# Reading the interface between a minibinder and Gp37

The target is the Gp37 protein, or possibly one domain of it. Its binding site combines a largely nonpolar surface of strands with loops that carry both nonpolar and charged side chains.

Target sequence: MAATVEIIDALVARLQARLPGLQVEYFPERPAEYRLNHPAGALLVSYLSSQFAAPVDAGIVAQPRTLKLSVTVVLRQLNGRTGAVAVLDDVRRALVGYRLPDCRKLQAAGERFLGQNSNLWQYATDFTALAMQVEEDEVDADPRLSQVNHEEHP

Starting binder, a helical miniprotein of 94 residues: HPPPLSPAAKEGLVREFYAEVEALIRQVMRENPGSPDLEQQILELLFFGYSLELALEANDFDEIERMMTEDDYTPDLERAAAVLRALYEKYAAQ

Computed backbone of the complex, before any changes:
Amino acid sequence: MAATVEIIDALVARLQARLPGLQVEYFPERPAEYRLNHPAGALLVSYLSSQFAAPVDAGIVAQPRTLKLSVTVVLRQLNGRTGAVAVLDDVRRALVGYRLPDCRKLQAAGERFLGQNSNLWQYATDFTALAMQVEEDEVDADPRLSQVNHEEHP
Amino acid sequence: HPPPLSPAAKEGLVREFYAEVEALIRQVMRENPGSPDLEQQILELLFFGYSLELALEANDFDEIERMMTEDDYTPDLERAAAVLRALYEKYAAQ
């Protein structure tokens, strides 16, 4: 099963491909120190949470997992076709229905204005994806091994 | 629409379905040793089972019928759908 970091990397890659006019990166570890260095704007990606449902008993432990992922839109302009509100539409078009590794299709979950800080307009737009938390050892530890012997030479 | 299954019938159906999912997982592992697609095949069976649980909880017969009758399943999912058809008929007759 894909690791959480692989899922986030795929989300970043998708946004880079679909919105090449913006800087796409992980949400900064020190947000108060963040400075926008891109002329147009940025999309900052973060993992917010997962909710785990009760496990199923299919001979292995498997739990439905709903990931919540967030994209922070950071732009110098609020309005117009190149402003933050228009970029939110573009982010939703890029992501709703897209499949991240080992997930079902992304769904929009919520969207909100964060404010203006340091002359930058900021919005968050959130998405969920259904995945599965599966016990590693039972799936990978099948005791039956097929081994292919080398060919004999005459 | 047929009447909703009782809580006991839903529980029995889900339990038997996941016993069959275990058997299907073991078969997929036997048939595809070392396949790079093995994990995805297992995931699809688990997602099918979870979709069934949600549909039964919601008494969503249209979704259950769609799951039983969908015509573009992979071979593994067609086996899961066949299991569902047999079990649904069994528990709906109670």

All structures and binding outcomes here are computational estimates, and none has been measured.

At the start, the binder's first helix lays Tyr18 and Glu22 against the target loop running from Val56 to Gly59. Its second helix sets Leu43, Leu46, Phe47 and Tyr50 on the surface around target Leu130 and Met132. Each step applies script-chosen substitutions to the best design so far, called the template, and is judged against it.

## The loop and the strand surface

Step 1 puts phenylalanine in place of binder Tyr18, which rests on target Val56, and aspartate in place of Glu53, which grazes the same valine. Following these substitutions, the complex shows severely impaired predicted binding. No reliable bound arrangement emerges, so the contacts cannot tell us whether the missing hydroxyl or the shorter acid is responsible.

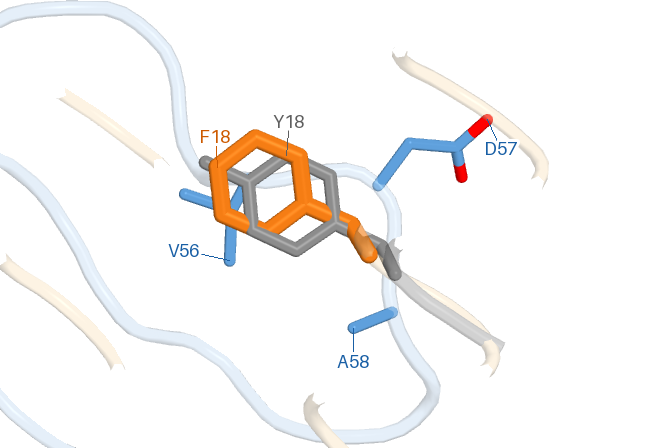
Phenylalanine in place of binder Tyr18, with the old side chain gray, the new one orange, and target Val56, Asp57 and Ala58 blue. Each close-up shows one of several predicted models, with close polar atoms joined by dashes; a bond that most other predictions lack is treated as absent in the text.

Step 2 tries isoleucine in place of binder Val21, which brushes target Ala58, and methionine in place of Phe47, which lies against target Arg104, Leu130, Ala131 and Met132. The way I read the prediction, this pair is a loss for binding. The binder's placement becomes uncertain. A flexible methionine may replace a broad ring poorly, though the isoleucine could also contribute.

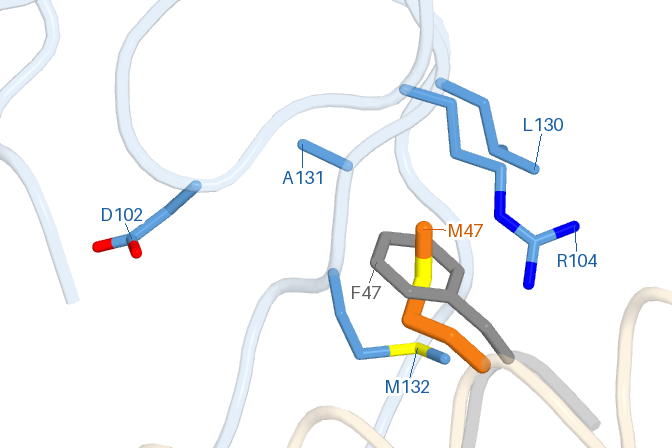
Methionine in place of binder Phe47, with target Asp102, Arg104, Leu130, Ala131 and Met132.

Step 3 introduces arginine in place of binder Glu22, which sits against target Ala58 and Gly59, and glutamate in place of Ser51, which hydrogen-bonds to target Arg104. Swapping these in is predicted to make a much stronger binder, and it becomes the template.

Arg22 keeps the loop packing and adds both a salt bridge to target Asp57 and a hydrogen bond to its backbone. Binder Glu51 and Glu44 each form a salt bridge with target Arg104, while Phe47 gains contact with target Asp102 and Tyr50 with target Val56. Both substitutions match opposite charges, a likely source of the gain, but their shares cannot be separated.

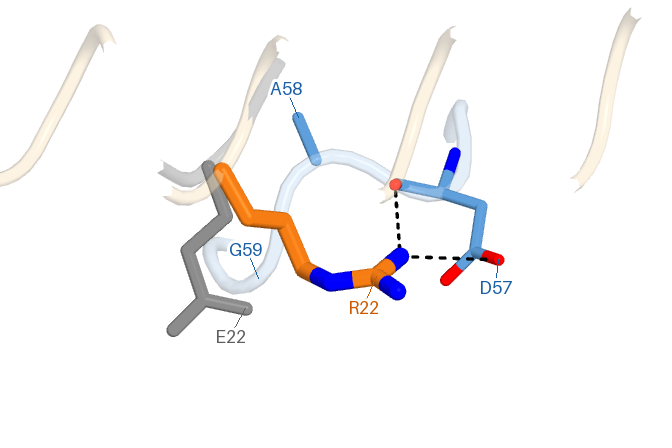
Arginine in place of binder Glu22, with target Asp57, Ala58 and Gly59.

Step 4 makes one substitution, asparagine in place of binder Arg22, the partner of target Asp57. Compared with the template, the variant's predicted binding is judged worse. Asn22 touches only target Ala58. Binder Tyr18 also picks up that alanine, but Tyr50 leaves target Val56. A short, neutral amide apparently cannot supply arginine's reach and charge.

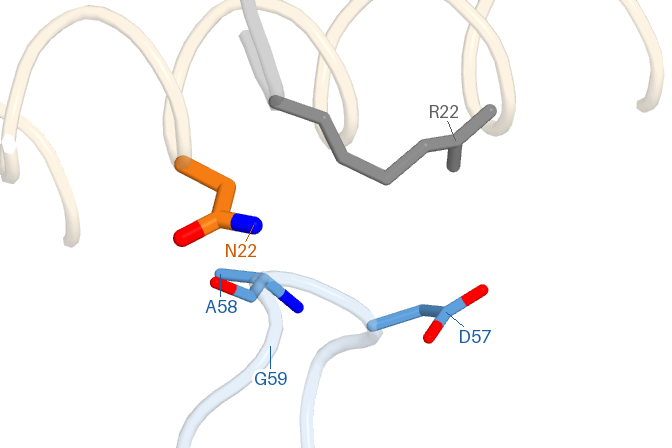
Asparagine in place of binder Arg22, with target Asp57, Ala58 and Gly59.

Step 5 puts lysine in place of binder Val21 and arginine in place of Gln40, where the old residues lightly touch target Ala58 and Asp102, respectively. The modelled interface is plausibly far less stable. Lys21 only skims the loop, Arg40 finds no lasting partner, Arg22 loses its backbone hydrogen bond, and Tyr50 loses target Val56. Placing positive charges near target acids seems insufficient without the geometry to pair them.

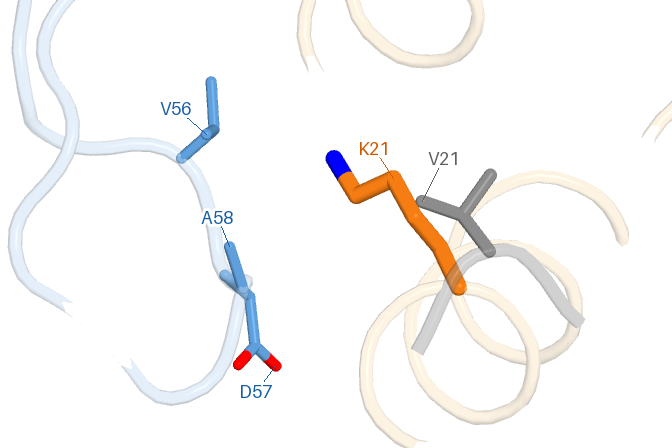
Lysine in place of binder Val21, with target Val56, Asp57 and Ala58.

## The face of the second helix

Step 6 puts aspartate in place of binder Glu44, which pairs with target Arg104, and methionine in place of Tyr50, which covers target Val56, Pro64 and Leu130. Following these substitutions, computed binding is greatly impaired. There is no dependable structure to inspect, but the shorter acid may fall short of the arginine, and methionine may cover the patch less well than a ring.

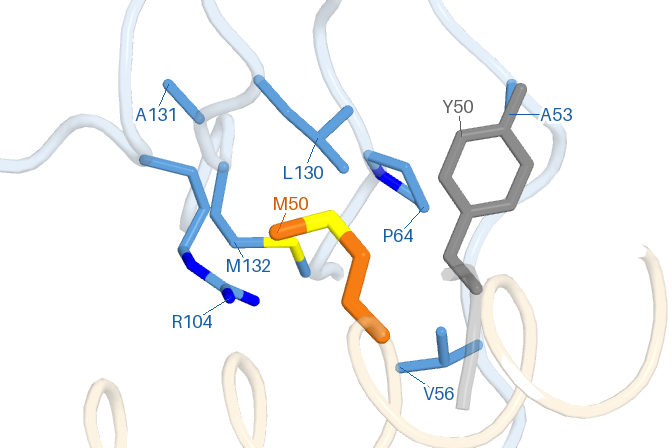
Methionine in place of binder Tyr50, with target residues including Val56, Pro64 and Leu130.

Step 7 combines methionine in place of binder Leu43, which contacts target Met1, Asp102 and Met132, with arginine in place of Tyr50, the ring over target Pro64. As I see it, this is a large predicted loss for binding. The binder docks differently, with Met43 on target Val56 and Arg50 in a salt bridge with target Asp57. That new bridge probably cannot repay the loss of the original packing.

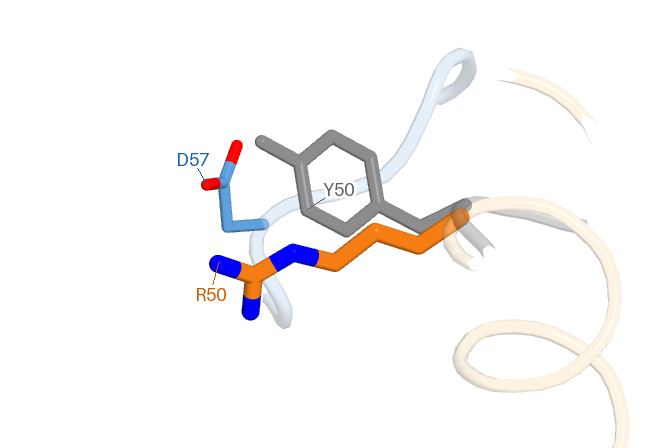
Arginine in place of binder Tyr50, with target Asp57 and the old binder superimposed on the new pose.

Step 8 tries leucine in place of binder Phe47, which spans target Asp102 to Arg104 and Leu130 to Met132, and serine in place of Glu51, a partner of target Arg104. Swapping these in is expected to leave a far weaker binder. The variant cannot be placed with confidence. Since the starting design docks with Ser51, suspicion falls on the lost ring, although the missing salt bridge may matter too.

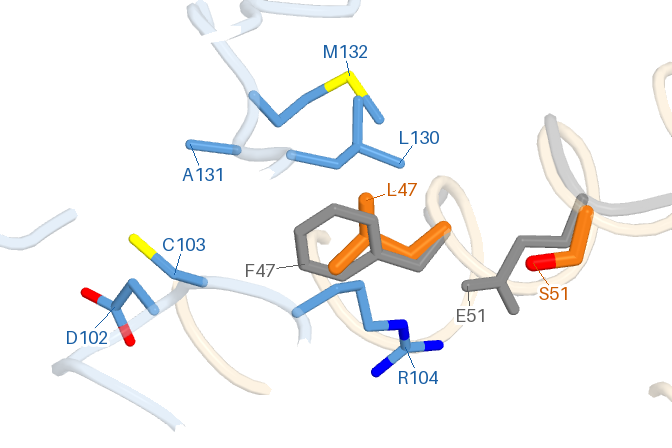
Leucine and serine in place of binder Phe47 and Glu51, overlaid on the earlier pose, with target Asp102 to Arg104 and Leu130 to Met132.

Step 9 puts tyrosine in place of binder Glu39, which hydrogen-bonds to the backbone of target Met1, and phenylalanine in place of Tyr50, which lies on target Val56, Pro64 and Leu130. Against the template, this variant's computed binding is judged far worse. No convincing complex is available to explain why. The hydroxyl of Tyr50 may matter, or position 39 may not accommodate a ring.

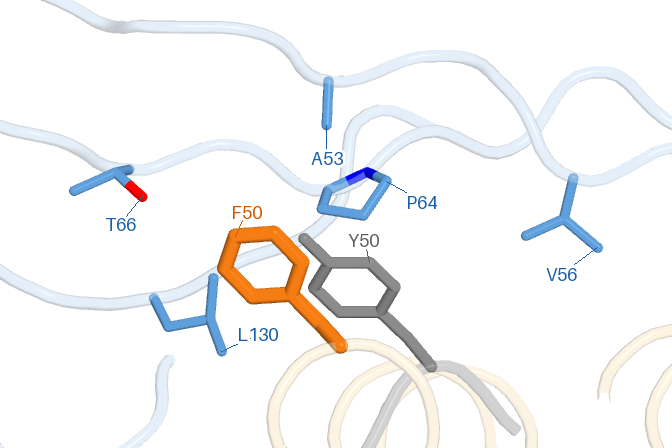
Phenylalanine in place of binder Tyr50, with target Ala53, Val56, Pro64, Thr66 and Leu130.

## The acidic edge

Step 10, still working from the step 3 template, puts arginine in place of binder Met29, which just reaches target Asp137. The modelled interface is plausibly more stable, and the substitution is carried forward. Arg29 forms a salt bridge with target Glu135, suggesting that a long, positive side chain suits this run of acidic residues.

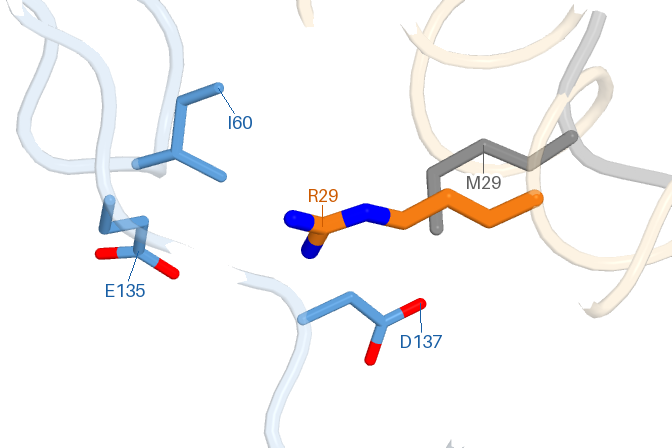
Arginine in place of binder Met29, with target Ile60, Glu135 and Asp137.

Step 11 introduces lysine in place of binder Glu39, now only grazing target Met1, and isoleucine in place of Met68, a third-helix residue with no consistent target contact. Following these substitutions, predicted binding is essentially unchanged, and the template stays. Lys39 pairs with target Glu136 while Arg29 loses target Glu135, so one bridge may simply replace another.

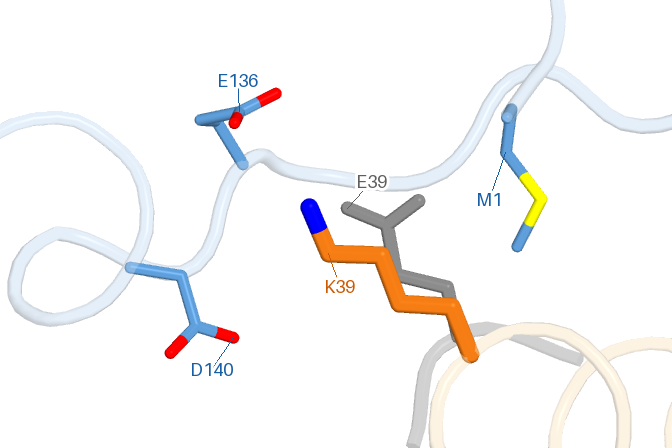
Lysine in place of binder Glu39, with target Met1, Glu136 and Asp140.

Step 12 again puts lysine in place of binder Glu39, beside target Met1, now with leucine in place of Phe17, which has no lasting target contact. I read this pair as a predicted gain for binding, and both enter the template. The contacts do not explain it: Leu17 has no steady partner, Lys39 only brushes target Met1, and Arg29 loses its bridge. Leu17 might adjust the binder's own packing, but it is not tested alone.

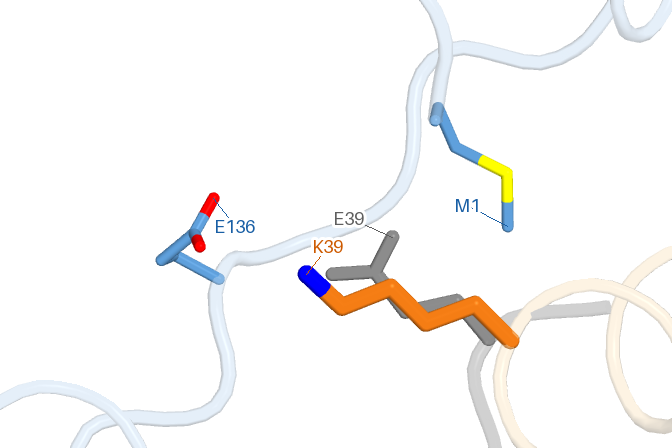
Lysine in place of binder Glu39, with target Met1 and Glu136.

Step 13 tries methionine in place of binder Lys39, with its faint contact to target Met1. Swapping it in is expected to leave an about equally good binder, so Lys39 stays. Met39 settles against target Met1 and Val134. That packing may merely offset the loss of a positive charge near the acidic stretch.

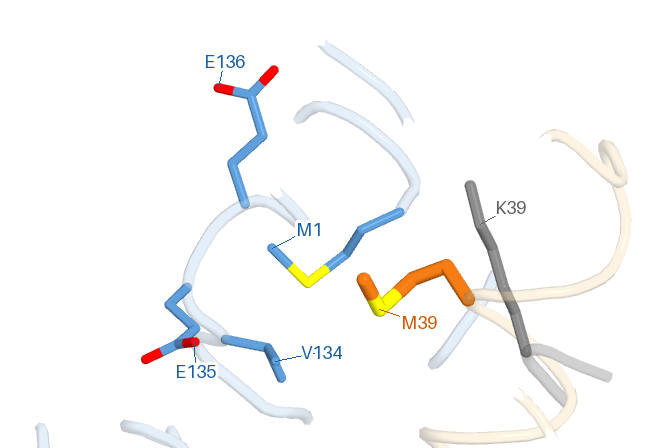
Methionine in place of binder Lys39, with target Met1, Val134, Glu135 and Glu136.

## Around target Asp57 and Arg104

Step 14 puts glutamine in place of binder Arg22, which holds target Asp57, and isoleucine in place of Gly34, a loop residue without a regular target partner. Set against the template, the variant's predicted binding is judged worse. Gln22 retains target Ala58 and Gly59 but loses Asp57, and Ile34 adds no steady contact. The parallel with step 4 points to the missing arginine, though replacing a loop glycine may also cost something.

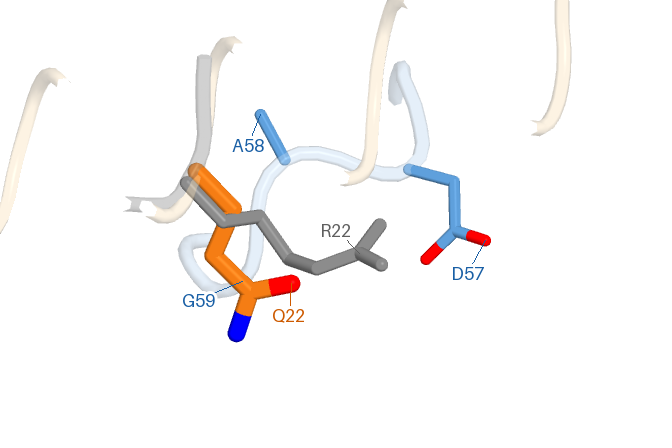
Glutamine in place of binder Arg22, with target Asp57, Ala58 and Gly59.

Step 15 puts alanine in place of binder Arg22, which lies along target Asp57 to Gly59, and tryptophan in place of Arg29, which now skims target Ile60. The computed interface is plausibly much less stable. Ala22 reaches only target Ala58, Trp29 merely grazes target Ile60 and Asp137, and Tyr50 loses target Val56. The likely cause is a looser hold on the loop, with little compensation from tryptophan.

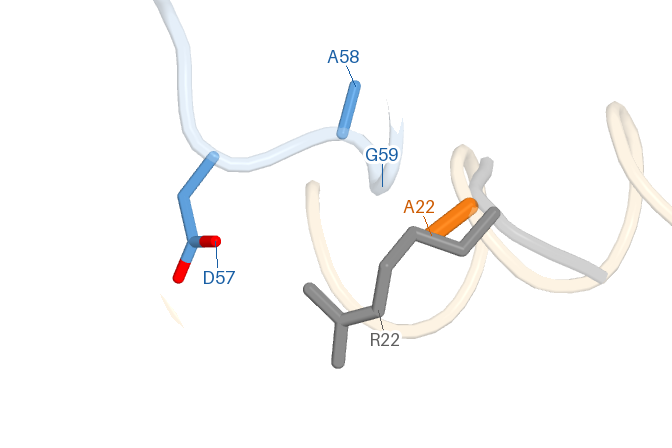
Alanine in place of binder Arg22, with target Asp57, Ala58 and Gly59.

Step 16 tries valine in place of binder Leu43, which rests on target Met1, Asp102 and Met132, and proline in place of Glu51, which pairs with target Arg104. Following these substitutions, predicted binding is severely impaired.

The binder shifts: Val43 loses target Asp102, Pro51 meets target Leu130 instead of Arg104, Tyr18 leaves target Asp57, and Arg22 loses both polar bonds to that aspartate. Binder Lys39 gains contacts with target Val134, Glu135 and Asp137, apparently too little to compensate. Proline removes a charge and may distort the helix, while valine has less reach than leucine.

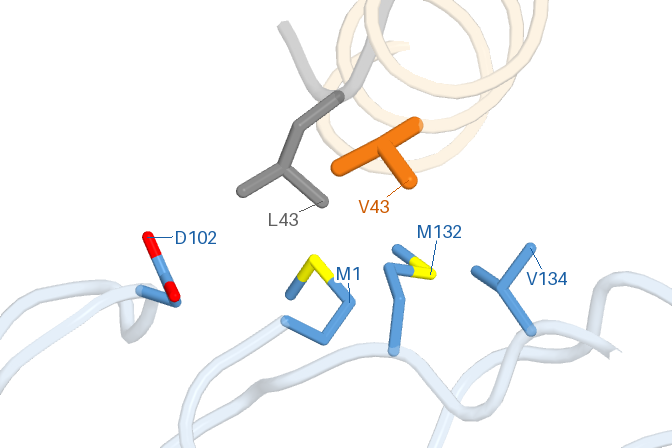
Valine in place of binder Leu43, with target Met1, Asp102, Met132 and Val134.

## The whole interface

The best design is the step 12 template, which differs from the start by Leu17, Arg22, Arg29, Lys39 and Glu51. Its interface is modelled with confidence, and its predicted binding is far better than that of the starting design.

Final sequence: HPPPLSPAAKEGLVRELYAEVRALIRQVRRENPGSPDLKQQILELLFFGYELELALEANDFDEIERMMTEDDYTPDLERAAAVLRALYEKYAAQ

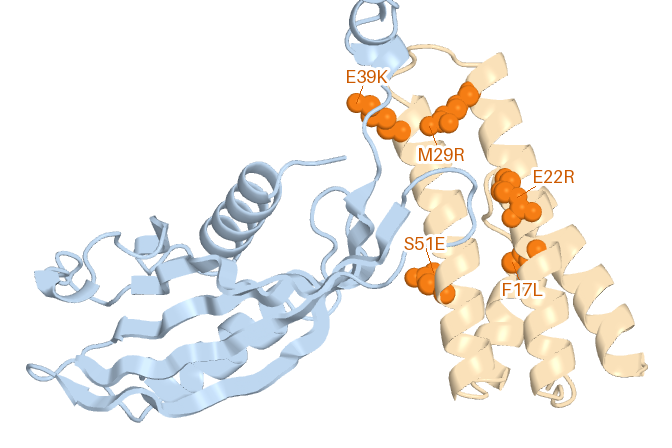
The final complex, with the target pale blue, the binder pale orange, and side chains that differ from the start as orange spheres.

The predictions favor a largely nonpolar face on the binder's second helix, with Leu43 and Leu46 against target Met132, the Phe47 ring over target Leu130 to Met132, and Tyr50 on target Val56, Pro64, Leu130 and Met132. Every variant that replaces Leu43, Phe47 or Tyr50 fares worse, although each carries a second substitution.

Around that face, they favor matched charges. Binder Arg22 engages both the side chain and backbone of target Asp57, with Tyr18 packed alongside. Binder Glu44 pairs with target Arg99 and Arg104, and Glu51 with target Arg104. At the edge, arginine is preferred to methionine at binder position 29, though its bridge does not persist, and position 39 accepts lysine or methionine about equally.

The predictions argue against shorter, neutral residues at binder position 22. Less directly, they also discourage removing the central rings, putting proline in the second helix, and adding charges that find no partner or that pull the binder away from its main contacts.